Mutational analysis of a minibinder directed against SkfE

A tyrosine, followed directly by a tryptophan, marks one loop of the site examined on SkfE, a peptide export ATP-binding protein from Bacillaceae. Beside this loop lies a helix bearing phenylalanine and leucine side chains. An 81-residue minibinder was modelled against this surface. All structures and binding effects described here were predicted by computation, and none was measured.

Target sequence: MEQIVKFNHVTKKYKNITAINDLSFSIDSNDIVGLLGPNGAGKTTIIKLIATLTYPTNGEIYINGKVNKKKNPIISCIMEGNRSLYWKLTVKENIEFLLTLKGTDYKAKREKIEELLQEFNLISKVNELVQNLSRGMQQKLSILIALLEDSQIILLDEPTLGLDVSTLRDLEVLLPKIPSKMNKSLLITSHDMRFVEKVCNKIMVIQKGQLITEKDTDEFKNIIDTKSGTIKVKDFGGLDKELNEHKLSYEYEKETINISFESLSQFMDVLNICKDRGEIIEFNYGQLKFEDLFLEMIK

Starting binder sequence: MSEEEERDVIRRIEDRTKEVLRRLGVKFSSVEAELLPYGVYDDGDDRYVNAYVHITTELEDDDDDDDDIEEINVYLQLKLN

Computed backbone of the complex, before any changes:
């Protein structure tokens, strides 16, 4: 895969704060990369560095990668908020204005514009003033315009902030199709773990300006699919000894067993042990959630 | 890139923005462009500019006292050729 963005030991300092600390990573062509982290972790600073809105204090940023060296990609960026739309123009006029300003021939893209307006549920609003759109519709319009630009990578800074459920559902269906349909890469910063899980194929977790982990989304899903459960049991004696003989990953405290296992059969074996050695009061069988794993990683 | 060439690129971006605004009938009080890091660069075949454009829309100029002022900030990566 061709690298479109590469950070090589990048540090960004502001007076008394190190916002990014020795960060290295890459974004490949046709990837949708989710950048996760708590507020203040450096997500917006990374967006600004890629978009060339600020300079690194140390290290290098390569756009269009050493592998190709022939081109710098055109970059589209949507920063948190919707200041890039002109509220006193219609949807149609904003598309024409912003694409023309950015050097994209909107007349050559009329069919694609209509297709995206339809897919984003904005076709009925084409003659509405942007100021009359909901916040969710305004955000969809900003994203739609960015998709129409002649960029190879689109940077979306907290694109889900303040969106309603219907808008989130629309984006969850549409954005995953962009790499193959439009030959573009996306970088998305977000706090919305469900959105990132559904949209991104690669996930980066940062904290305090440092990369904690970088995995394909499927690798994260495999970790999340690790099954866990709890069994509340009144021990008649010998429960701990028998559980240890099964070499299970468990924690037993105050009549409660917390256990990780790979199958229902394995969970049932533990239940049978508890039944033989005590009185089962209650139990549950459940999976880790993506959010729970994320919170464990940044603690 | 020379200081003179930078000013010429900035002026071209501002003039282009003003022309589009006038075409749409939008009144404005200012259009100010700023070249960003890597401001003008090329990829061997084409030349590009990386700029931030700050647009302030004009107030209503009739006698009404409440006019909308809107500041629009646009990040541009634009082909110069």
């Amino acid at each position: 895969m061709e690298q479109i963005v590469k950070f090589n030991h990048v540090t960004k300092k502001y007076k008394n704060i190190t916002a990014i600390n020795d960060l290295s990573f890459s974004i490949d062509s046709n990837d949708i990369v989710g950048l996760l982290g708590p507020n203040g972790a450096g997500k917006t600073t990374i967006i600004k560095l890629i978009a060339t809105l600020t300079y690194p204090t140390n290290g290098e940023i390569y756009i269009n990668g050493k592998v190709n060296k022939k081109k710098n990609p055109i970059i589209s960026c949507i920063m948190e908020g919707n200041r890039s739309l002109y509220w006193k123009l219609t949807v149609k006029e904003n598309i024409e204005f912003l694409l023309t300003l950015k050097g994209t021939d909107y007349k050559a893209k009329r069919e694609k514009i209509e297709e995206l307006l339809q897919e984003f549920n904005l076709i009925s609003k084409v003659n509405e003033l942007v100021q009359n759109l909901s916040r969710g519709m305004q955000q969809k319009l900003s994203i739609l315009i960015a998709l129409l630009e002649d960029s190879q990578i689109i940077l979306l800074d907290e694109p889900t902030l303040g969106l309603d459920v219907s808008t989130l559902r629309d984006l969850e269906v549409l954005l995953p199709k962009i790499p193959s349909k439009m030959n573009k890469s996306l970088l998305i910063t977000s706090h919305d773990m469900r959105f990132v899980e559904k949209v991104c194929n690669k996930i980066m977790v940062i904290q305090k300006g440092q990369l904690i982990t970088e995995k394909d989304t499927d690798e994260f899903k495999n970790i999340i699919d690790t099954k866990s459960g709890t069994i509340k049991v009144k021990d008649f004696g010998g429960l701990d000894k028998e559980l240890n003989e099964h070499k299970l990953s468990y924690e037993y405290e105050k009549e409660t067993i917390n256990i990780s296992f790979e199958s229902l059969s394995q969970f049932m074996d533990v239940l049978n042990i508890c039944k033989d050695r005590g009185e089962i009061i209650e139990f549950n069988y459940g999976q880790l959630k993506f959010e729970d794993l994320f919170l464990e990683m940044i603690k | 890139m020379s200081e003179e060439e930078e000013r010429d690129v900035i002026r071209r971006i501002e003039d282009r923005t003003k022309e589009v605004l006038r075409r749409l009938g939008v009144k404005f009080s200012s259009v100010e462009a700023e070249l960003l890091p890597y401001g003008v660069y090329d990829d061997g075949d084409d030349r590009y500019v990386n700029a931030y454009v700050h647009i302030t829309t004009e107030l209503e100029d009739d006698d009404d006292d409440d006019d909308d002022i809107e500041e629009i900030n646009v990040y541009l990566q634009l082909k110069l050729n």

In the starting model, the binder's first helix lay against target Phe97, Thr100 and Leu101, while its fourth strand ran from target Tyr86 and Trp87 towards Lys102 and Ile74. Each trial introduced a mutation into the best binder available at that point, termed the parent, and was judged against it.

1. Tyr41→Glu altered a residue of the binder's second strand that only grazed target Asn72 and Pro73. Predicted affinity fell, and the variant could not be placed reliably on the target, so the parent was kept. The tyrosine's sparse contacts did not explain the loss, although its ring may have supported the neighbouring binder structure.

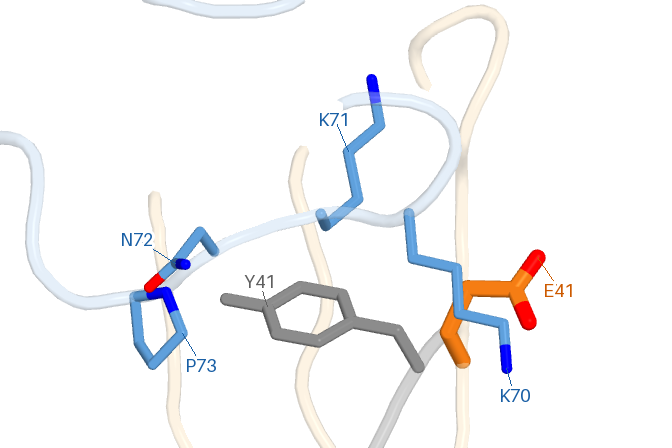
Tyr41→Glu near target Lys70, Lys71, Asn72 and Pro73, with the old side chain in gray, the new one in orange and target residues in blue. Throughout, dashed lines are the polar contacts of just the one model drawn; some don't hold up in repeat predictions, and the text doesn't count them.

2. Ile72→Asn replaced a fourth-strand side chain that packed against target Ser84 and Tyr86. The mutation was disfavored by the calculation and was discarded. No dependable binding geometry emerged, possibly because a polar amide was a poor substitute for hydrocarbon against this loop.

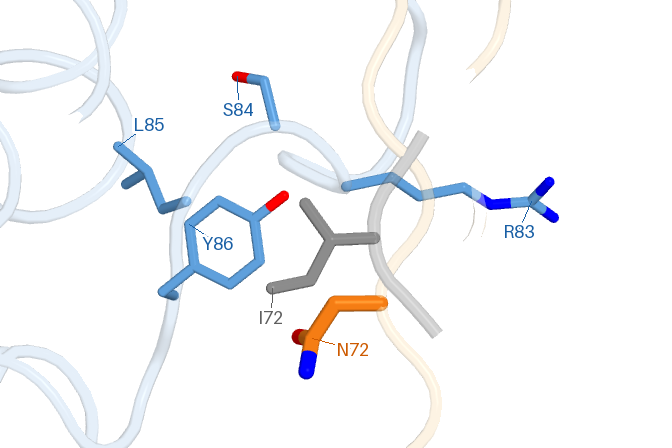
Ile72→Asn beside target Arg83, Ser84, Leu85 and Tyr86.

3. Further along that strand, Gln77→His exchanged a residue that rested on target Ile74 and hydrogen-bonded to the backbone of Ile75. Predicted binding was improved, and the variant became the parent. The histidine packed on target Pro73 instead, while binder Tyr41 and Val74 gained contact with target Lys71 and Lys102, respectively. Binder Tyr48 left target Ile74, and binder Tyr75 lost its hydrogen bond to the backbone of target Ala51. Ring-against-ring packing on the proline may have helped this edge of the binder settle differently.

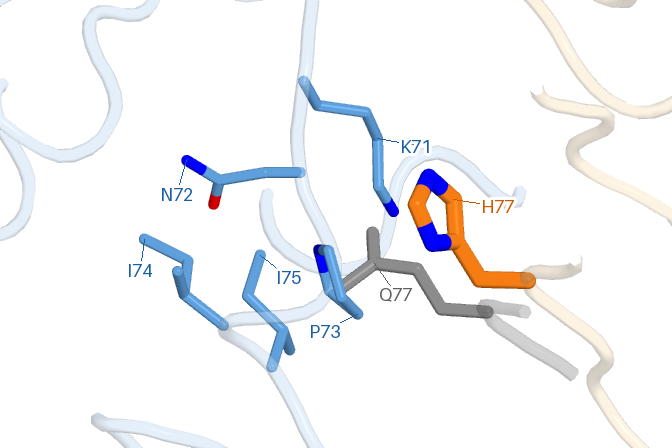
Gln77→His beside the target segment from Lys71 to Ile75.

4. Ile55→Arg concerned a third-strand residue in marginal contact with target Phe97 and Leu101. A large predicted loss followed, with no reliable model of the complex, and the parent was retained. A long, charged side chain was probably hard to accommodate in these hydrophobic surroundings, and it may also have disturbed the binder's core.

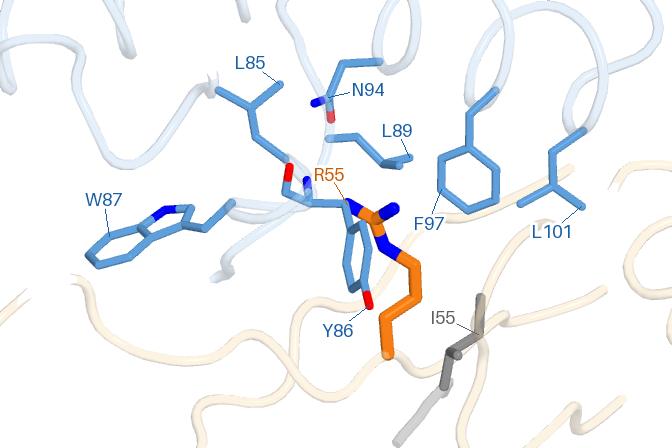
Ile55→Arg, overlaid on the parent's pose, with target Tyr86, Phe97 and Leu101 among the residues drawn.

5. In the binder's first helix, Arg16→Phe removed a side chain that hydrogen-bonded to the backbone of target Thr100 and Leu101. The variant was a much poorer predicted binder and was dropped. Its position on the target was uncertain. Arginine can donate hydrogen bonds to the free carbonyls at the end of a helix, and the inability of phenylalanine to do so was a plausible cause.

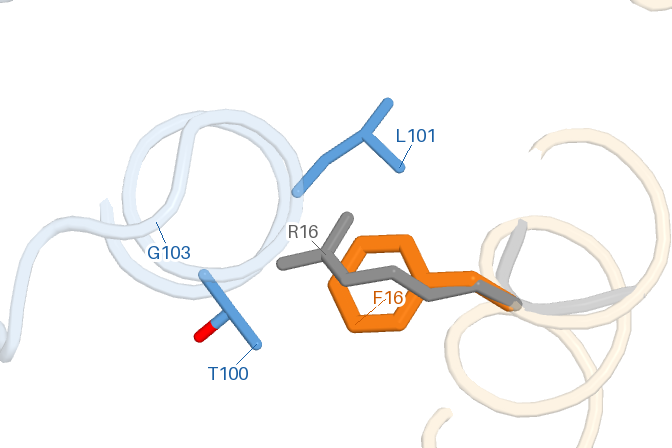
Arg16→Phe, overlaid on the parent's pose, near target Thr100, Leu101 and Gly103.

6. Ile72→Leu placed an isomer at the binder position that met target Ser84 and Tyr86. Predicted binding was essentially unchanged, and isoleucine was kept. Leucine still touched target Ser84 but traded Tyr86 for Leu85 and Phe97, and binder Asn73 lost its main-chain hydrogen bond with target Arg83. The new nonpolar contacts apparently compensated for those surrendered.

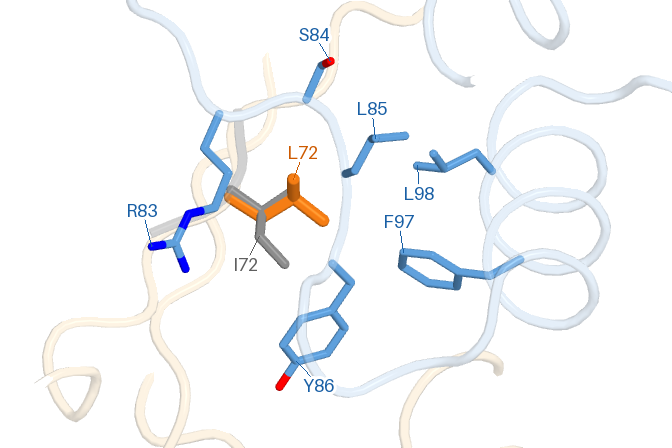
Ile72→Leu among target Ser84, Leu85, Tyr86 and Phe97.

7. Glu70→Gln neutralized a fourth-strand residue that formed a salt bridge with target Arg83, packed on Tyr86 and Trp87, and hydrogen-bonded to the Trp87 backbone. Predicted affinity rose sharply, and the mutation was carried forward. Glutamine gave up the salt bridge, preserved the other contacts and added a hydrogen bond to the backbone of target Leu85. Because an amide both donates and accepts, it probably matched the loop's backbone better than a carboxylate, at a lower cost in shedding water.

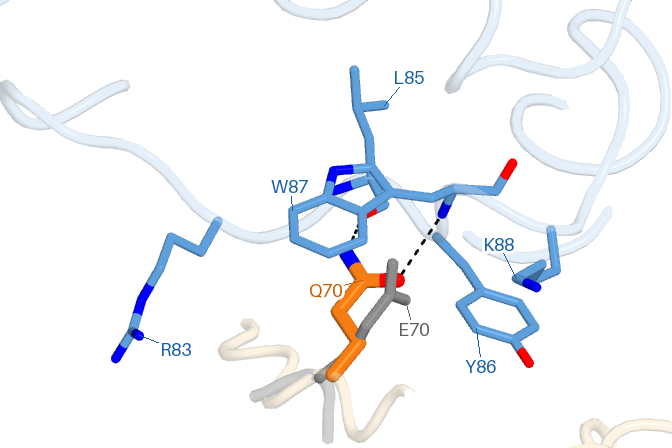
Glu70→Gln with target Arg83, Leu85, Tyr86 and Trp87.

8. Leu24→Tyr enlarged a first-helix residue that packed on target Phe97. The result was a predicted gain, and this variant became the parent. Tyrosine spanned target Glu96, Phe97 and Thr100 and hydrogen-bonded to Thr100, suggesting that a ring with a polar tip suited this partly polar helix face. Elsewhere, binder Val20 reached target Leu101, and binder Tyr38 engaged target Lys70 and the Asn68 backbone. In exchange, binder Arg16 no longer packed on target Leu101, and binder Asn50 lost its hydrogen bonds to target Thr52.

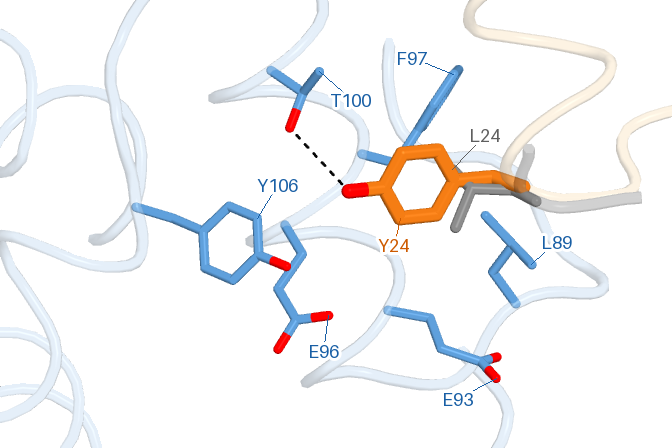
Leu24→Tyr facing target Glu93, Glu96, Phe97 and Thr100.

9. Asn73→Glu introduced a charge where the main chain of the binder's fourth strand hydrogen-bonded to that of target Arg83. The calculation showed no clear preference, so the parent stood. Glutamate preserved the bond and added a salt bridge to the same arginine, while binder Tyr75 lost contact with target Met79. That loss, or competition from water, may have offset the ion pair.

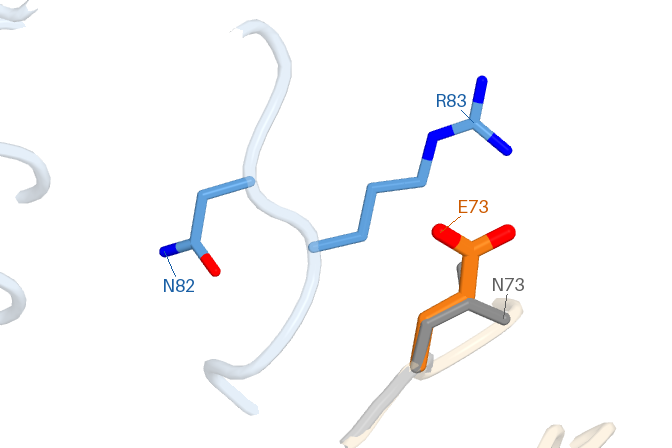
Asn73→Glu next to target Asn82 and Arg83.

10. Thr17→Ile made a first-helix residue that lay on target Leu101 larger and more hydrophobic. Predicted binding was reduced, and threonine was retained. Isoleucine still packed on target Leu101, but binder Arg16 lost its hydrogen bonds to the target backbone and binder Tyr24 lost its bond to target Thr100. The added bulk may have shifted the helix enough to break them.

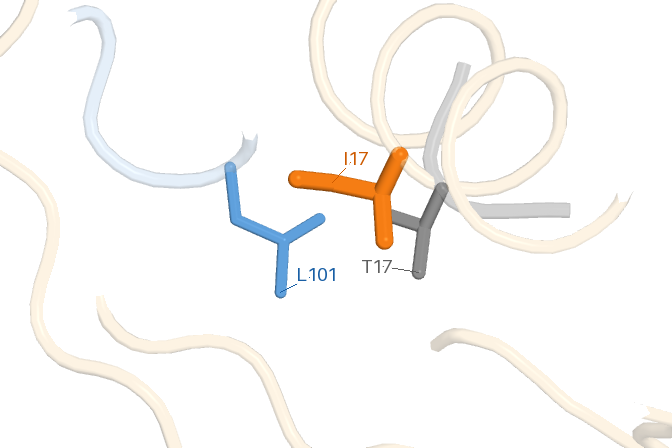
Thr17→Ile against target Leu101.

11. Lys27→Arg exchanged basic residues in the loop after the binder's first helix, where lysine merely brushed target Tyr86. Predicted affinity stayed level, and the mutation was not adopted. Arginine was equally peripheral, which probably left little to distinguish the two.

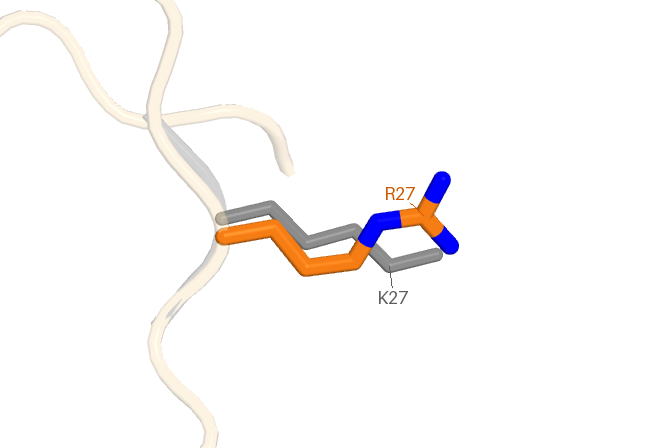
Lys27→Arg, with no target residue near enough to be drawn.

12. Thr57→Ser removed a methyl group from a third-strand residue that packed on target Tyr86. The variant was a comparable predicted binder and did not replace the parent. Serine maintained the packing and hydrogen-bonded to that tyrosine, while the backbone of binder Glu58 lost its own bond to it. One interaction seemingly substituted for the other.

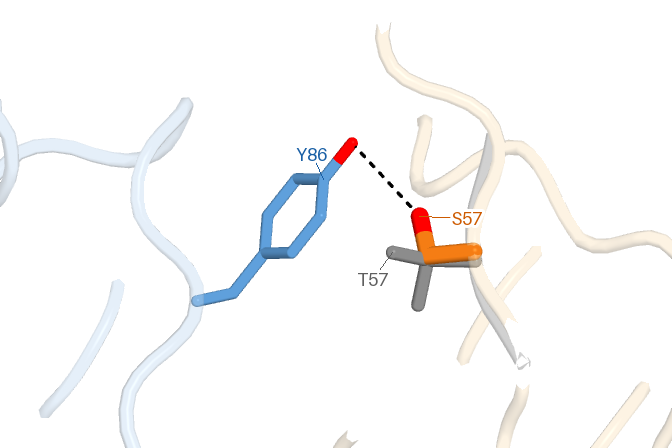
Thr57→Ser beside target Tyr86.

13. Asp8→Glu lengthened an acidic side chain in the first helix that had no persistent contact with the target. There was neither a predicted gain nor a loss, and the parent was kept. Glutamate also remained clear of the target, which presumably explained the indifference, although binder Tyr38 lost its hydrogen bond to the backbone of target Asn68.

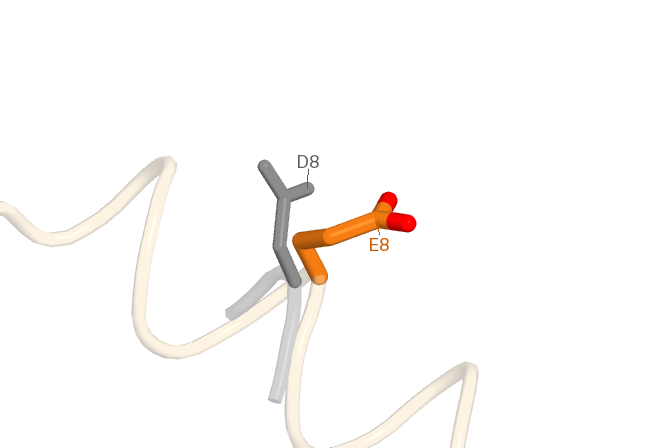
Asp8→Glu, with no target residue within drawing range.

14. Ile69→Thr placed a smaller, polar residue in the fourth strand, where isoleucine lightly touched target Trp87. Predicted binding was little altered, and isoleucine stayed. Threonine made no lasting target contact, implying that the original one had contributed little.

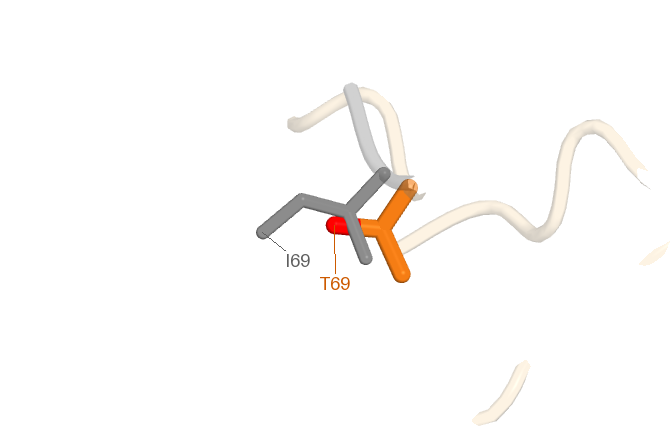
Ile69→Thr, shown without target residues because none lies close enough.

15. Arg16→Gln substituted a shorter, neutral side chain for the binder's hydrogen-bond donor to the backbone of target Thr100 and Leu101. Predicted affinity fell, and the variant was set aside. Glutamine formed no stable contact with the target, and binder Tyr38 lost its bond to the backbone of target Asn68. Together with the phenylalanine variant, this suggested that polarity alone was insufficient and that the reach or charge of arginine mattered.

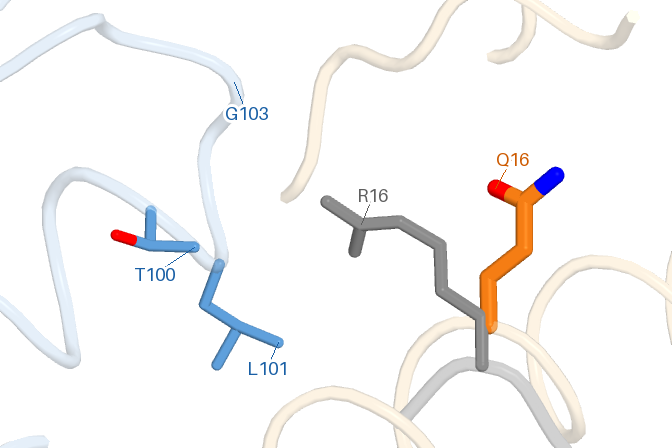
Arg16→Gln near target Thr100, Leu101 and Gly103.

16. Tyr52→Leu removed a third-strand aromatic ring that just reached target Asn82. The effect on predicted affinity was negligible, and the parent was retained. Leucine had no consistent partner on the target, and binder Tyr24 ceased to pack on target Thr100. Neither lost contact appeared to carry much weight by itself.

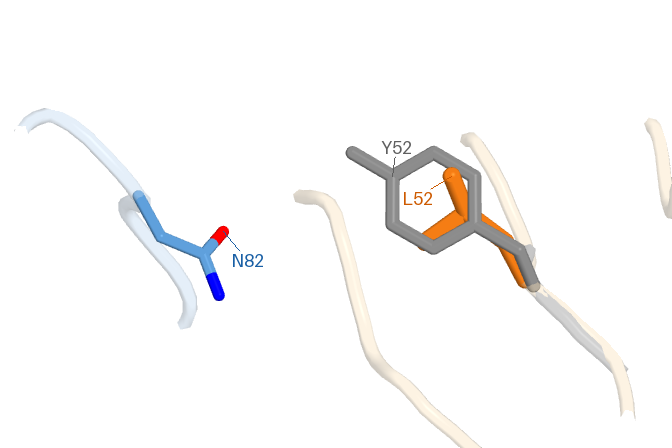
Tyr52→Leu near target Asn82.

17. Ile72→Gln placed a longer amide at the binder position that packed on target Ser84 and Tyr86. The calculation strongly disfavored it, and the parent was kept. Glutamine touched target Ser84 and hydrogen-bonded to the backbone of Ser84 and Leu85, but no longer packed on Tyr86. Binder Tyr24 also lost hold of target Thr100, and binder Tyr38 of target Lys69. Since both amides lowered predicted affinity here while leucine maintained it, nonpolar packing seemed more valuable than added hydrogen bonds.

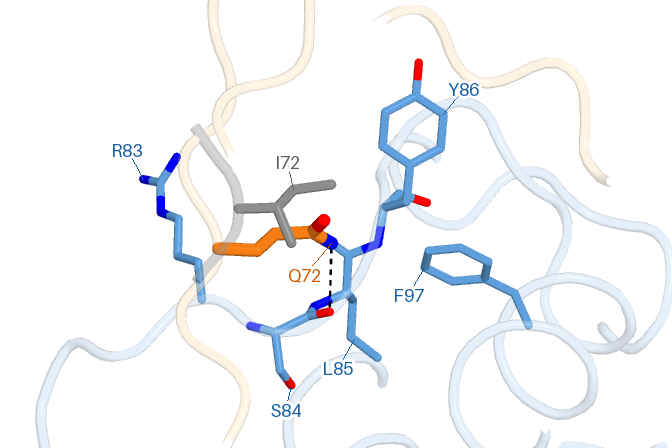
Ile72→Gln among target Ser84, Leu85, Tyr86 and Phe97.

The best design overall was the variant from trial 8, carrying Gln77→His + Glu70→Gln + Leu24→Tyr. It was a far better predicted binder than the starting design, and its interface was modelled with confidence.

Final binder sequence: MSEEEERDVIRRIEDRTKEVLRRYGVKFSSVEAELLPYGVYDDGDDRYVNAYVHITTELEDDDDDDDDIQEINVYLHLKLN

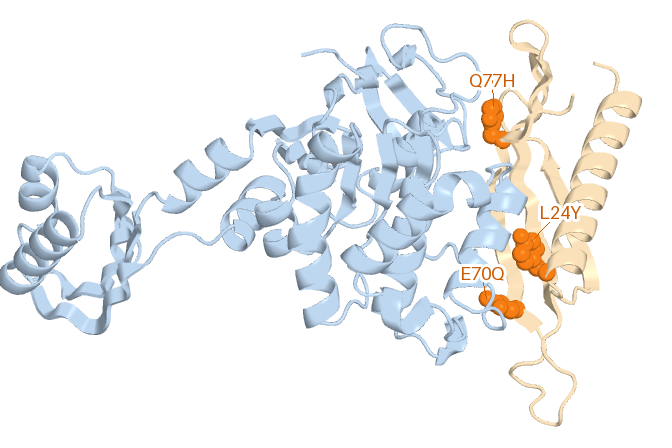
The final complex, with the target in pale blue, the binder in pale orange and the side chains that differ from the start as orange spheres.

At the target's Tyr86 loop, the predictions favored a neutral amide at binder position 70, bonding to the backbone of target Leu85 and Trp87, and an aliphatic side chain, isoleucine or leucine, at position 72. Along the target's Phe97 helix, they favored arginine at binder position 16, threonine over isoleucine at 17 and tyrosine at 24. Near target Lys71 and Pro73, they favored rings, namely tyrosine at binder position 41 and histidine at 77. Other modelled contacts were not tested by mutation, including those of binder Val20, Leu21, Val74 and Leu76 with the target helix, and of binder Pro37 and Tyr38 with the target loop from Thr52 to Tyr55.

The calculations argued against amides at binder position 72, arginine at 55, glutamate at 41, extra bulk at 17 and either tested replacement of Arg16. They were indifferent to the peripheral changes at 8, 27, 52 and 69, and showed no benefit from a salt bridge to target Arg83. In these models, SkfE favored close nonpolar packing combined with well-placed hydrogen bonds to its exposed backbone.